# Designing a nanobody against archaeal HypA

Target, the hydrogenase maturation factor HypA: MEAMHEMSLALSLLDTIKKSLEGKNVKKLREITIEVGSLAMVNTEQLSFCFSIVAKGEIFSDMKLDIQKKEAVFRCISCLREVSSEELLSNCSFCGSSMEFISGDELILKRIKAEVEDA

Starting binder, a 120-residue nanobody (VHH): DVQLVESGGGLVQAGGSLGLSCAASGTISDIVEQGWYRQAPGKQREMVATSYDAVPPYYADSAKGRFTISRDNAKNTVYLQMNSLKPEDTAVYYCNYWGELNRFRMRYYWGQGTQVTVSS

Folding the sequences together gives this model.
Amino acid sequence: MEAMHEMSLALSLLDTIKKSLEGKNVKKLREITIEVGSLAMVNTEQLSFCFSIVAKGEIFSDMKLDIQKKEAVFRCISCLREVSSEELLSNCSFCGSSMEFISGDELILKRIKAEVEDA
Amino acid sequence: DVQLVESGGGLVQAGGSLGLSCAASGTISDIVEQGWYRQAPGKQREMVATSYDAVPPYYADSAKGRFTISRDNAKNTVYLQMNSLKPEDTAVYYCNYWGELNRFRMRYYWGQGTQVTVSS
Repeated sequence: MEAMHEMSLALSLLDTIKKSLEGKNVKKLREITIEVGSLAMVNTEQLSFCFSIVAKGEIFSDMKLDIQKKEAVFRCISCLREVSSEELLSNCSFCGSSMEFISGDELILKRIKAEVEDA
Repeated sequence: DVQLVESGGGLVQAGGSLGLSCAASGTISDIVEQGWYRQAPGKQREMVATSYDAVPPYYADSAKGRFTISRDNAKNTVYLQMNSLKPEDTAVYYCNYWGELNRFRMRYYWGQGTQVTVSS
């Protein structure tokens, strides 16, 4: 598998970050926090590597990319118990009924920490 | 809500051509990838071609030289031109998009698939 998906994602993430900083006099980016669900089909190590390649310039020189992995969450349609899992769950281990997918298939940009200059 | 709709599948003789299209209904604010996968009976779903915004498109070895992916961003539509078709290309073809549903939240979206059958 080539890392084309993760490179494309890294470039998209960079563009989104730059757009969120428009109009601000940013000196340095300190930390970017993203959350990646276990079913999002994203290789987080490859994404981190690709981002380090594309995030060029002085404002990124000391930046940390914090990738928070989150297990997918499912809920039993019958007994309503919620279960976290790295993988797709089809059936409830407690009662045998079907599981409903709740969350964990997204990549979410959660936080940008930046130093801005006074004008 | 977002729905992806494939069209253009059908029955074709070996050596023939088909053009597939996939359009998105609803709003996906930033589409970063548009691609095509296929799944033949008894096989795993495999990537055929993917178009990206900022990097060259990917083609599987089985598709190189015969298939061409293209996109119309104004219509949120991706196309797959398939030439020199072989019986081995018989499969259900799925489109997918990777994009934002809502501010800084990205995921894959999948179509329901369109059947392509190549007779010998």

The site combines the target's N-terminal helix, a patch around its Met41 and Val42, and its loop and strand from Asp105 to Leu109. The binder's CDR1 and CDR2 face the helix, while CDR3 reaches all three parts and hydrogen-bonds to the strand's backbone. Numbering is sequential along each chain and follows no antibody scheme.

All structures and binding outcomes here are computational estimates, and none has been measured. Every edit is to the binder, and each variant is built on and compared with the reference, the best design so far.

## Target His5 and the CDR3 strand

The first variant is Glu33→Ser in CDR1, where the glutamate lies against target His5 and hydrogen-bonds to it. The serine form is predicted to grip the target less tightly. No reliable binding pose emerges, but serine may be too short to replace the carboxylate beside the histidine.

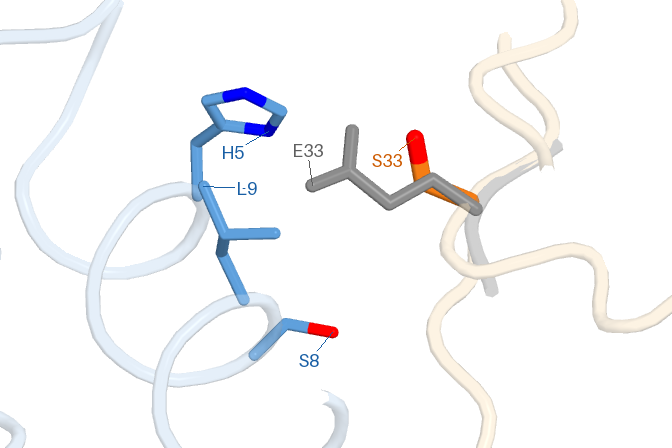
Glu33→Ser near target His5, Ser8 and Leu9, with the old side chain in gray, the new one in orange and target residues in blue. The close-ups each come from a single predicted structure, whose polar contacts are dashed; only those that persist from model to model count as bonds in the text.

Met106→Trp changes a CDR3 residue whose only steady contact is a backbone hydrogen bond with target Leu107. In summary, predicted binding goes up, and this variant becomes the reference. Tryptophan keeps the bond and also packs against target Thr16, Leu107 and Leu109. Its broad ring probably covers nonpolar surface between helix and strand that methionine leaves unused.

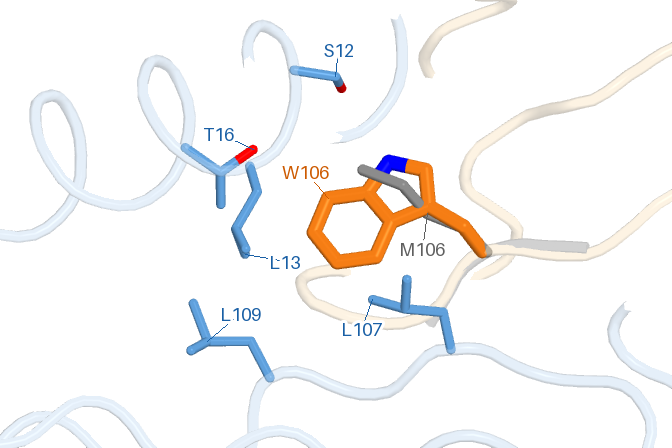
Met106→Trp with target Ser12, Leu13, Thr16, Leu107 and Leu109.

Val55→Thr comes with Phe104→Lys. The valine grazes target Met4 and Met7, while the phenylalanine touches target Thr16, Ser20 and Leu109 and bonds to the Leu109 backbone. With these edits, the binder is expected to bind much less strongly. Thr55 rests on Met4, and Lys104 keeps its Leu109 contacts but leaves Thr16 and Ser20. Other helix contacts rearrange too. Losing aromatic cover is a plausible cause, though neither edit is isolated.

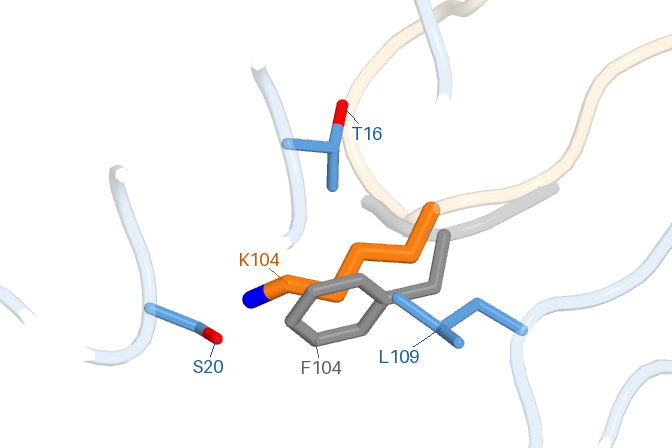
Phe104→Lys with target Thr16, Ser20 and Leu109.

Glu33→Thr and Arg105→Gly alter the His5 partner and an arginine that forms a salt bridge with target Glu106 and lies on target Ile108. The bottom line is far poorer predicted binding. The model settles on no dependable pose. Glycine cannot make the salt bridge and may loosen the strand, but its share cannot be told from this pair.

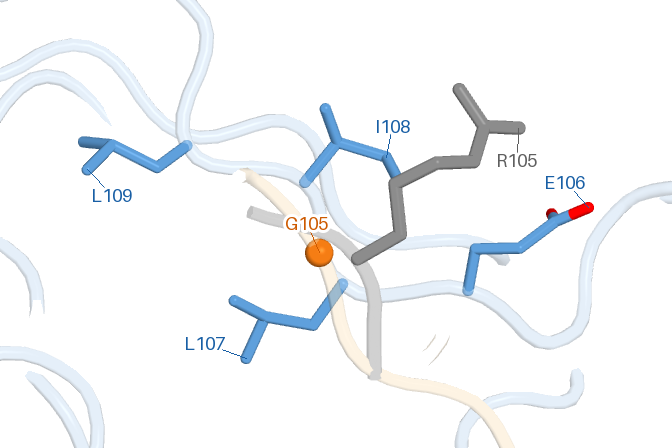
Arg105→Gly with target Glu106, Leu107, Ile108 and Leu109.

## The aromatic core and its neighbors

Tyr52→Gln and Trp98→Thr replace two rings. The tyrosine touches target Met4, His5 and Ser8, and the tryptophan sits among target His5, Leu9, Val42 and Leu107. The predicted effect on binding is unfavorable. Gln52 hydrogen-bonds to Ser8, Thr98 makes no lasting contact, and the binder shifts, bringing framework residues against target Met41 and Leu88. The smaller polar side chains probably cannot replace the lost packing.

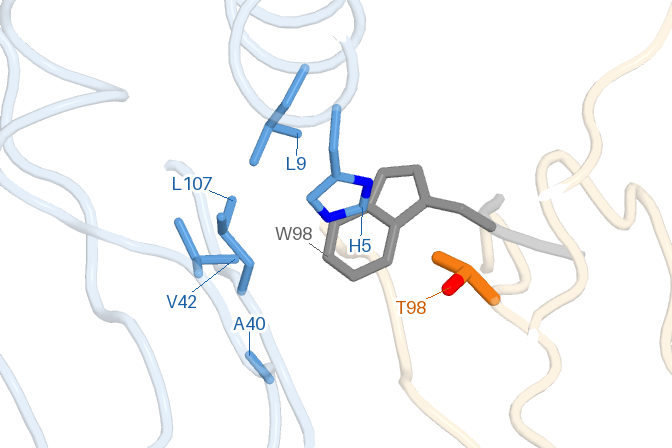
Trp98→Thr with target His5, Leu9, Ala40, Val42 and Leu107.

Val55→Thr returns, now with Trp106→Glu. The valine only brushes target Met4 and Met7, whereas the tryptophan covers target Thr16, Leu107 and Leu109. This form is predicted to hold the target far less tightly. Its placement is uncertain, so contacts offer no explanation. A carboxylate would suit the leucine-lined surface poorly, although Thr55 may also contribute.

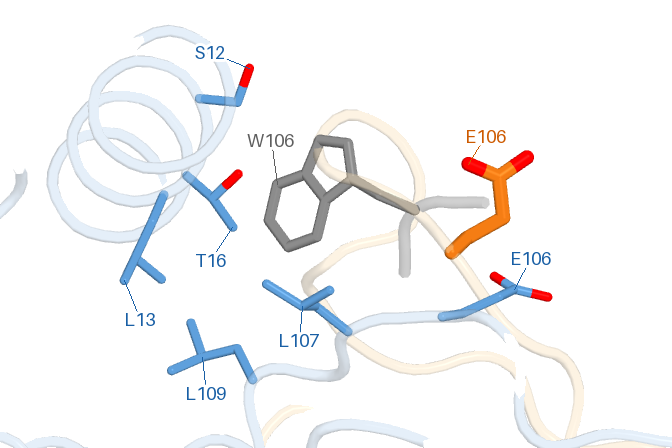
Trp106→Glu with target Ser12, Leu13, Thr16, Glu106, Leu107 and Leu109.

Glu33→Thr is next made alone, replacing the hydrogen-bond partner of target His5. Predicted binding moves sharply downward. Again there is no trustworthy pose, and threonine, like serine, presumably lacks glutamate's reach and charge. This edit alone could explain the earlier result with Arg105→Gly, leaving the arginine's value unsettled.

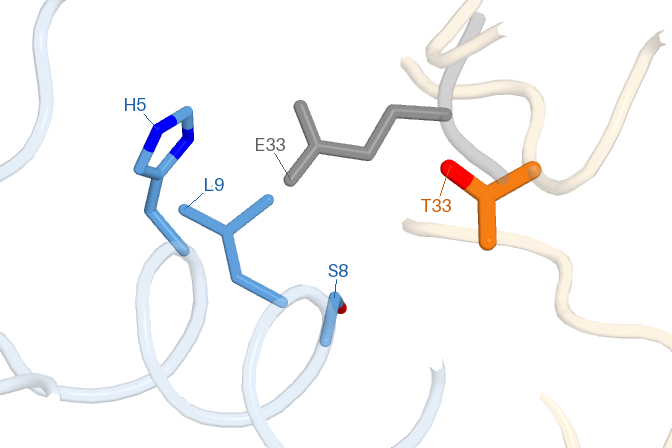
Glu33→Thr with target His5, Ser8 and Leu9.

Tyr52→Gly is paired with Arg107→Pro. The tyrosine lies on target Met4, His5 and Ser8, and the arginine forms a salt bridge with target Asp105 and touches target Glu106. So edited, the binder is expected to bind much more weakly. No convincing pose is found. Glycine removes the ring, and proline removes the charge and may distort the strand, so either could be responsible.

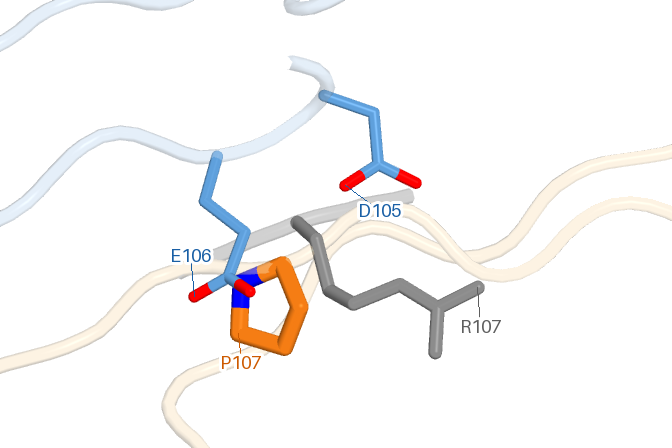
Arg107→Pro with target Asp105 and Glu106.

## The edges of the site

Asp30→Arg changes a CDR1 residue with no stable target contact. Alongside it, Tyr108→His changes one that hydrogen-bonds to target His5 and packs on His5 and Met41. The net result is improved predicted binding, and both edits enter the reference. Arg30 forms a salt bridge with target Asp15, despite the like charge of target Lys19 nearby. His108 keeps Met41 and hydrogen-bonds to the target Ala40 backbone, while binder Glu33 gains a bond to target Ser8. The new charge pair may help, but the credit cannot be divided.

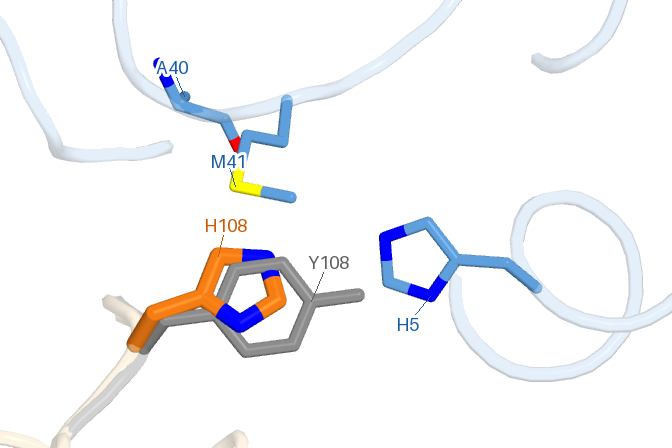
Tyr108→His with target His5, Ala40 and Met41.

Val32→Ile and Val55→Leu enlarge side chains that touch target Ser12 and Met4, respectively. The computed effect on binding is favorable, and both are carried forward. Ile32 stays on Ser12, while Leu55 spreads across target Met4, Met7, Ser8 and Leu11. Leucine's longer reach over this mostly nonpolar helix face is the likelier explanation, though it is not tested alone.

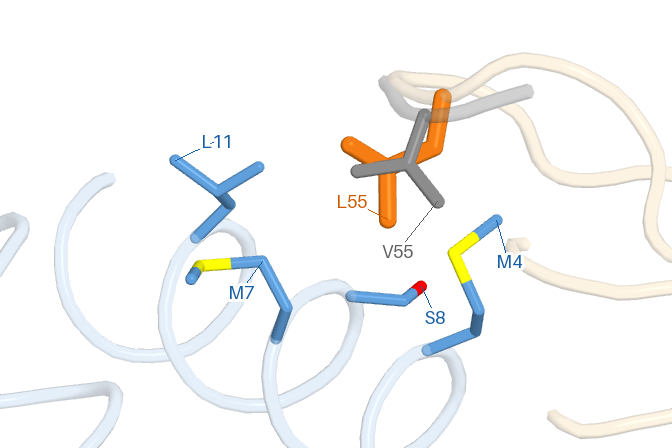
Val55→Leu with target Met4, Met7, Ser8 and Leu11.

Arg107→Lys replaces the residue that pairs with target Asp105 and rests on target Glu106. The lysine form is predicted to grip about as tightly, so the reference keeps arginine. Lysine preserves the salt bridge and packs against both acidic residues, suggesting that either long, positive side chain serves here.

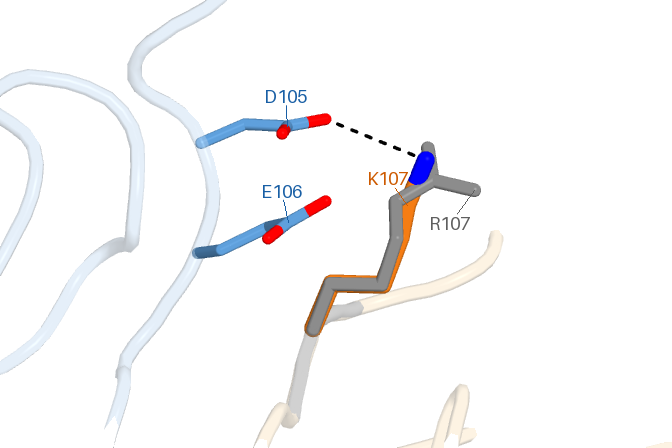
Arg107→Lys with target Asp105 and Glu106.

## Across the helix face and strand

Arg30→Thr and Glu33→Ile replace the salt-bridge partner of target Asp15 and the glutamate now bonded to target His5 and Ser8. The direction of predicted binding is steeply downward. Thr30 has no steady contact, and Ile33 still packs on His5 and Ser8 but cannot hydrogen-bond through its side chain. Packing alone apparently does not make up for these polar interactions, whose separate contributions are unknown.

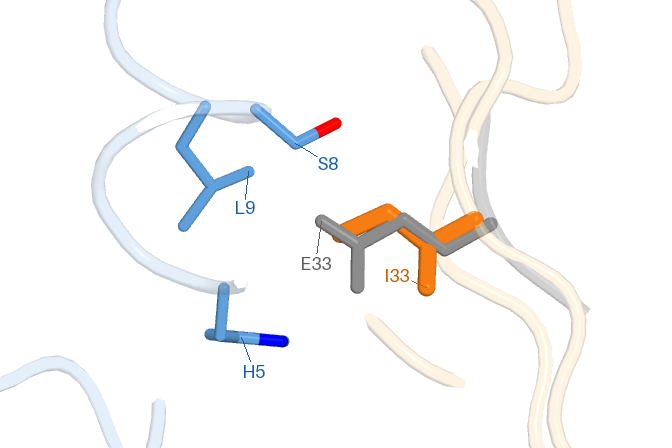
Glu33→Ile with target His5, Ser8 and Leu9.

Leu55→His and Arg107→Asn change the leucine spanning target Met4, Met7, Ser8 and Leu11 and the arginine paired with target Asp105. Given both edits, the binder is expected to bind far less strongly. His55 retains only Met4, and Asn107 makes a hydrogen bond to Asp105 in place of the salt bridge. Reduced nonpolar cover and the lost charge may both matter.

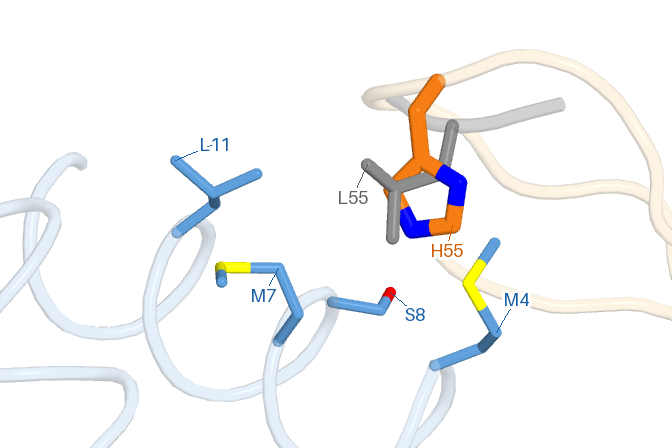
Leu55→His with target Met4, Met7, Ser8 and Leu11.

Glu33→Ser is combined with Trp98→Leu. Both original residues touch target His5, with the glutamate also reaching target Ser8 and the tryptophan target Leu9, Val42 and Leu107. The upshot is poorer predicted binding. Ser33 scarcely reaches His5, and Leu98 touches only that residue. Leucine looks too small for this pocket, but Ser33 was unfavorable alone earlier, so the tryptophan's contribution remains an inference.

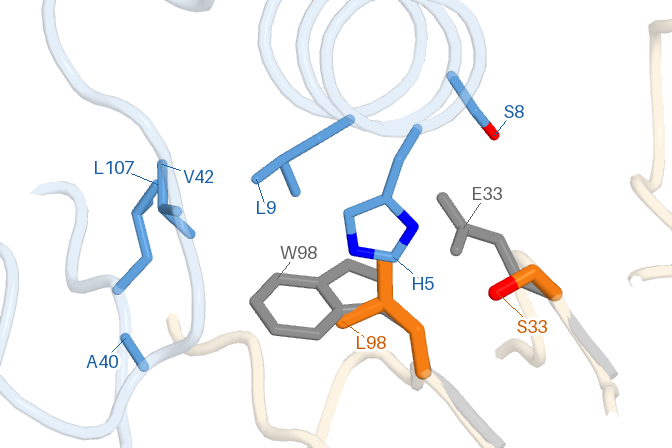
Trp98→Leu and Glu33→Ser with target His5, Ser8, Leu9, Ala40, Val42 and Leu107.

Trp106→Met restores the starting residue. In the current reference, the tryptophan hydrogen-bonds to target Ser12 and packs on target Leu13, Thr16, Leu107 and Leu109. The modelled effect on binding is unfavorable. Methionine keeps only the backbone bond with target Leu107, and binder Trp98 loses touch with that leucine. This mirrors the forward edit and supports the idea that the ring fills the space between helix and strand.

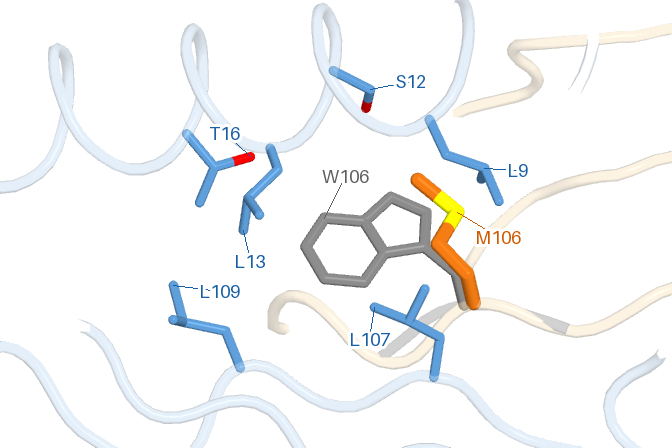
Trp106→Met with target Leu9, Ser12, Leu13, Thr16, Leu107 and Leu109.

Pro57→Thr, at a CDR2 position without steady target contact, accompanies Arg107→Lys at the salt bridge to target Asp105. This form is predicted to hold the target about as tightly, and the reference stands. Thr57 also stays clear of the target, and lysine again keeps the bridge. Binder Ile32 and Trp106 lose contacts with target Ser12 at no evident net cost.

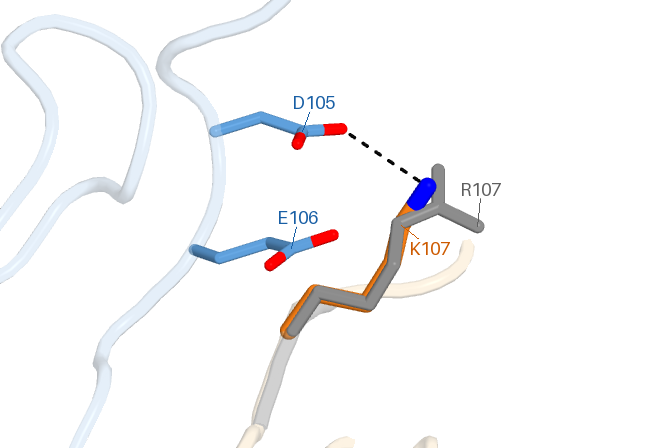
Arg107→Lys, in the variant that also carries Thr57, with target Asp105 and Glu106.

Tyr52→Trp enlarges the ring that lies on target Met4 and Ser8. Predicted binding falls sharply. Tryptophan keeps both contacts and even adds a hydrogen bond to Ser8, but binder Leu55 loses target Met7 and binder Trp98 loses target Val42. The larger ring may push its neighbors out of place, although these modest changes do not fully explain so large a drop.

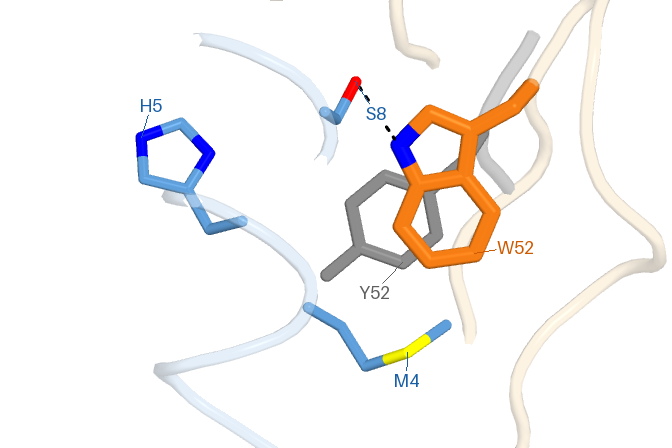
Tyr52→Trp with target Met4, His5 and Ser8.

## The whole interface

The best design overall carries Asp30→Arg, Val32→Ile, Val55→Leu, Met106→Trp and Tyr108→His. It is predicted to bind far better than the starting nanobody, and its interface is modelled with confidence.

Final sequence: DVQLVESGGGLVQAGGSLGLSCAASGTISRIIEQGWYRQAPGKQREMVATSYDALPPYYADSAKGRFTISRDNAKNTVYLQMNSLKPEDTAVYYCNYWGELNRFRWRHYWGQGTQVTVSS

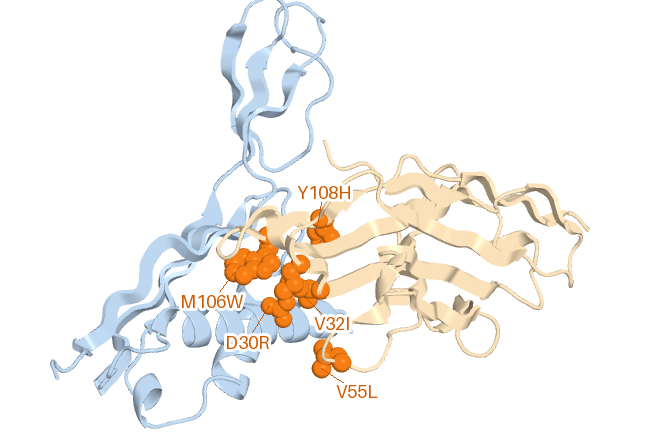
The final complex, with the target in pale blue, the binder in pale orange and side chains that differ from the start as orange spheres.

The predictions favor a binder that covers the target's helix and pairs with its neighboring strand. The clearest preferences, each backed by single edits, are tryptophan at binder position 106 between helix and strand, glutamate at 33 for target His5 and Ser8, and tyrosine rather than tryptophan at 52.

Evidence from paired edits also favors keeping binder Trp98 against target Leu9 and Val42, Phe104 against target Leu109, and a leucine at 55 over target Met4, Met7 and Leu11. Positive side chains suit the acidic edges: binder Arg30 meets target Asp15, Arg105 meets target Glu106, and either arginine or lysine at 107 meets target Asp105. Binder Ile32 and His108 belong to favorable pairs, but their individual value is unknown.

The predictions argue against short or nonpolar replacements for binder Glu33, smaller or charged substitutes for the core aromatics, and extra bulk at 52. Polar residues at 55 and glycine or proline in the CDR3 strand appear only in unfavorable pairs, so they warrant caution without being singled out as the cause.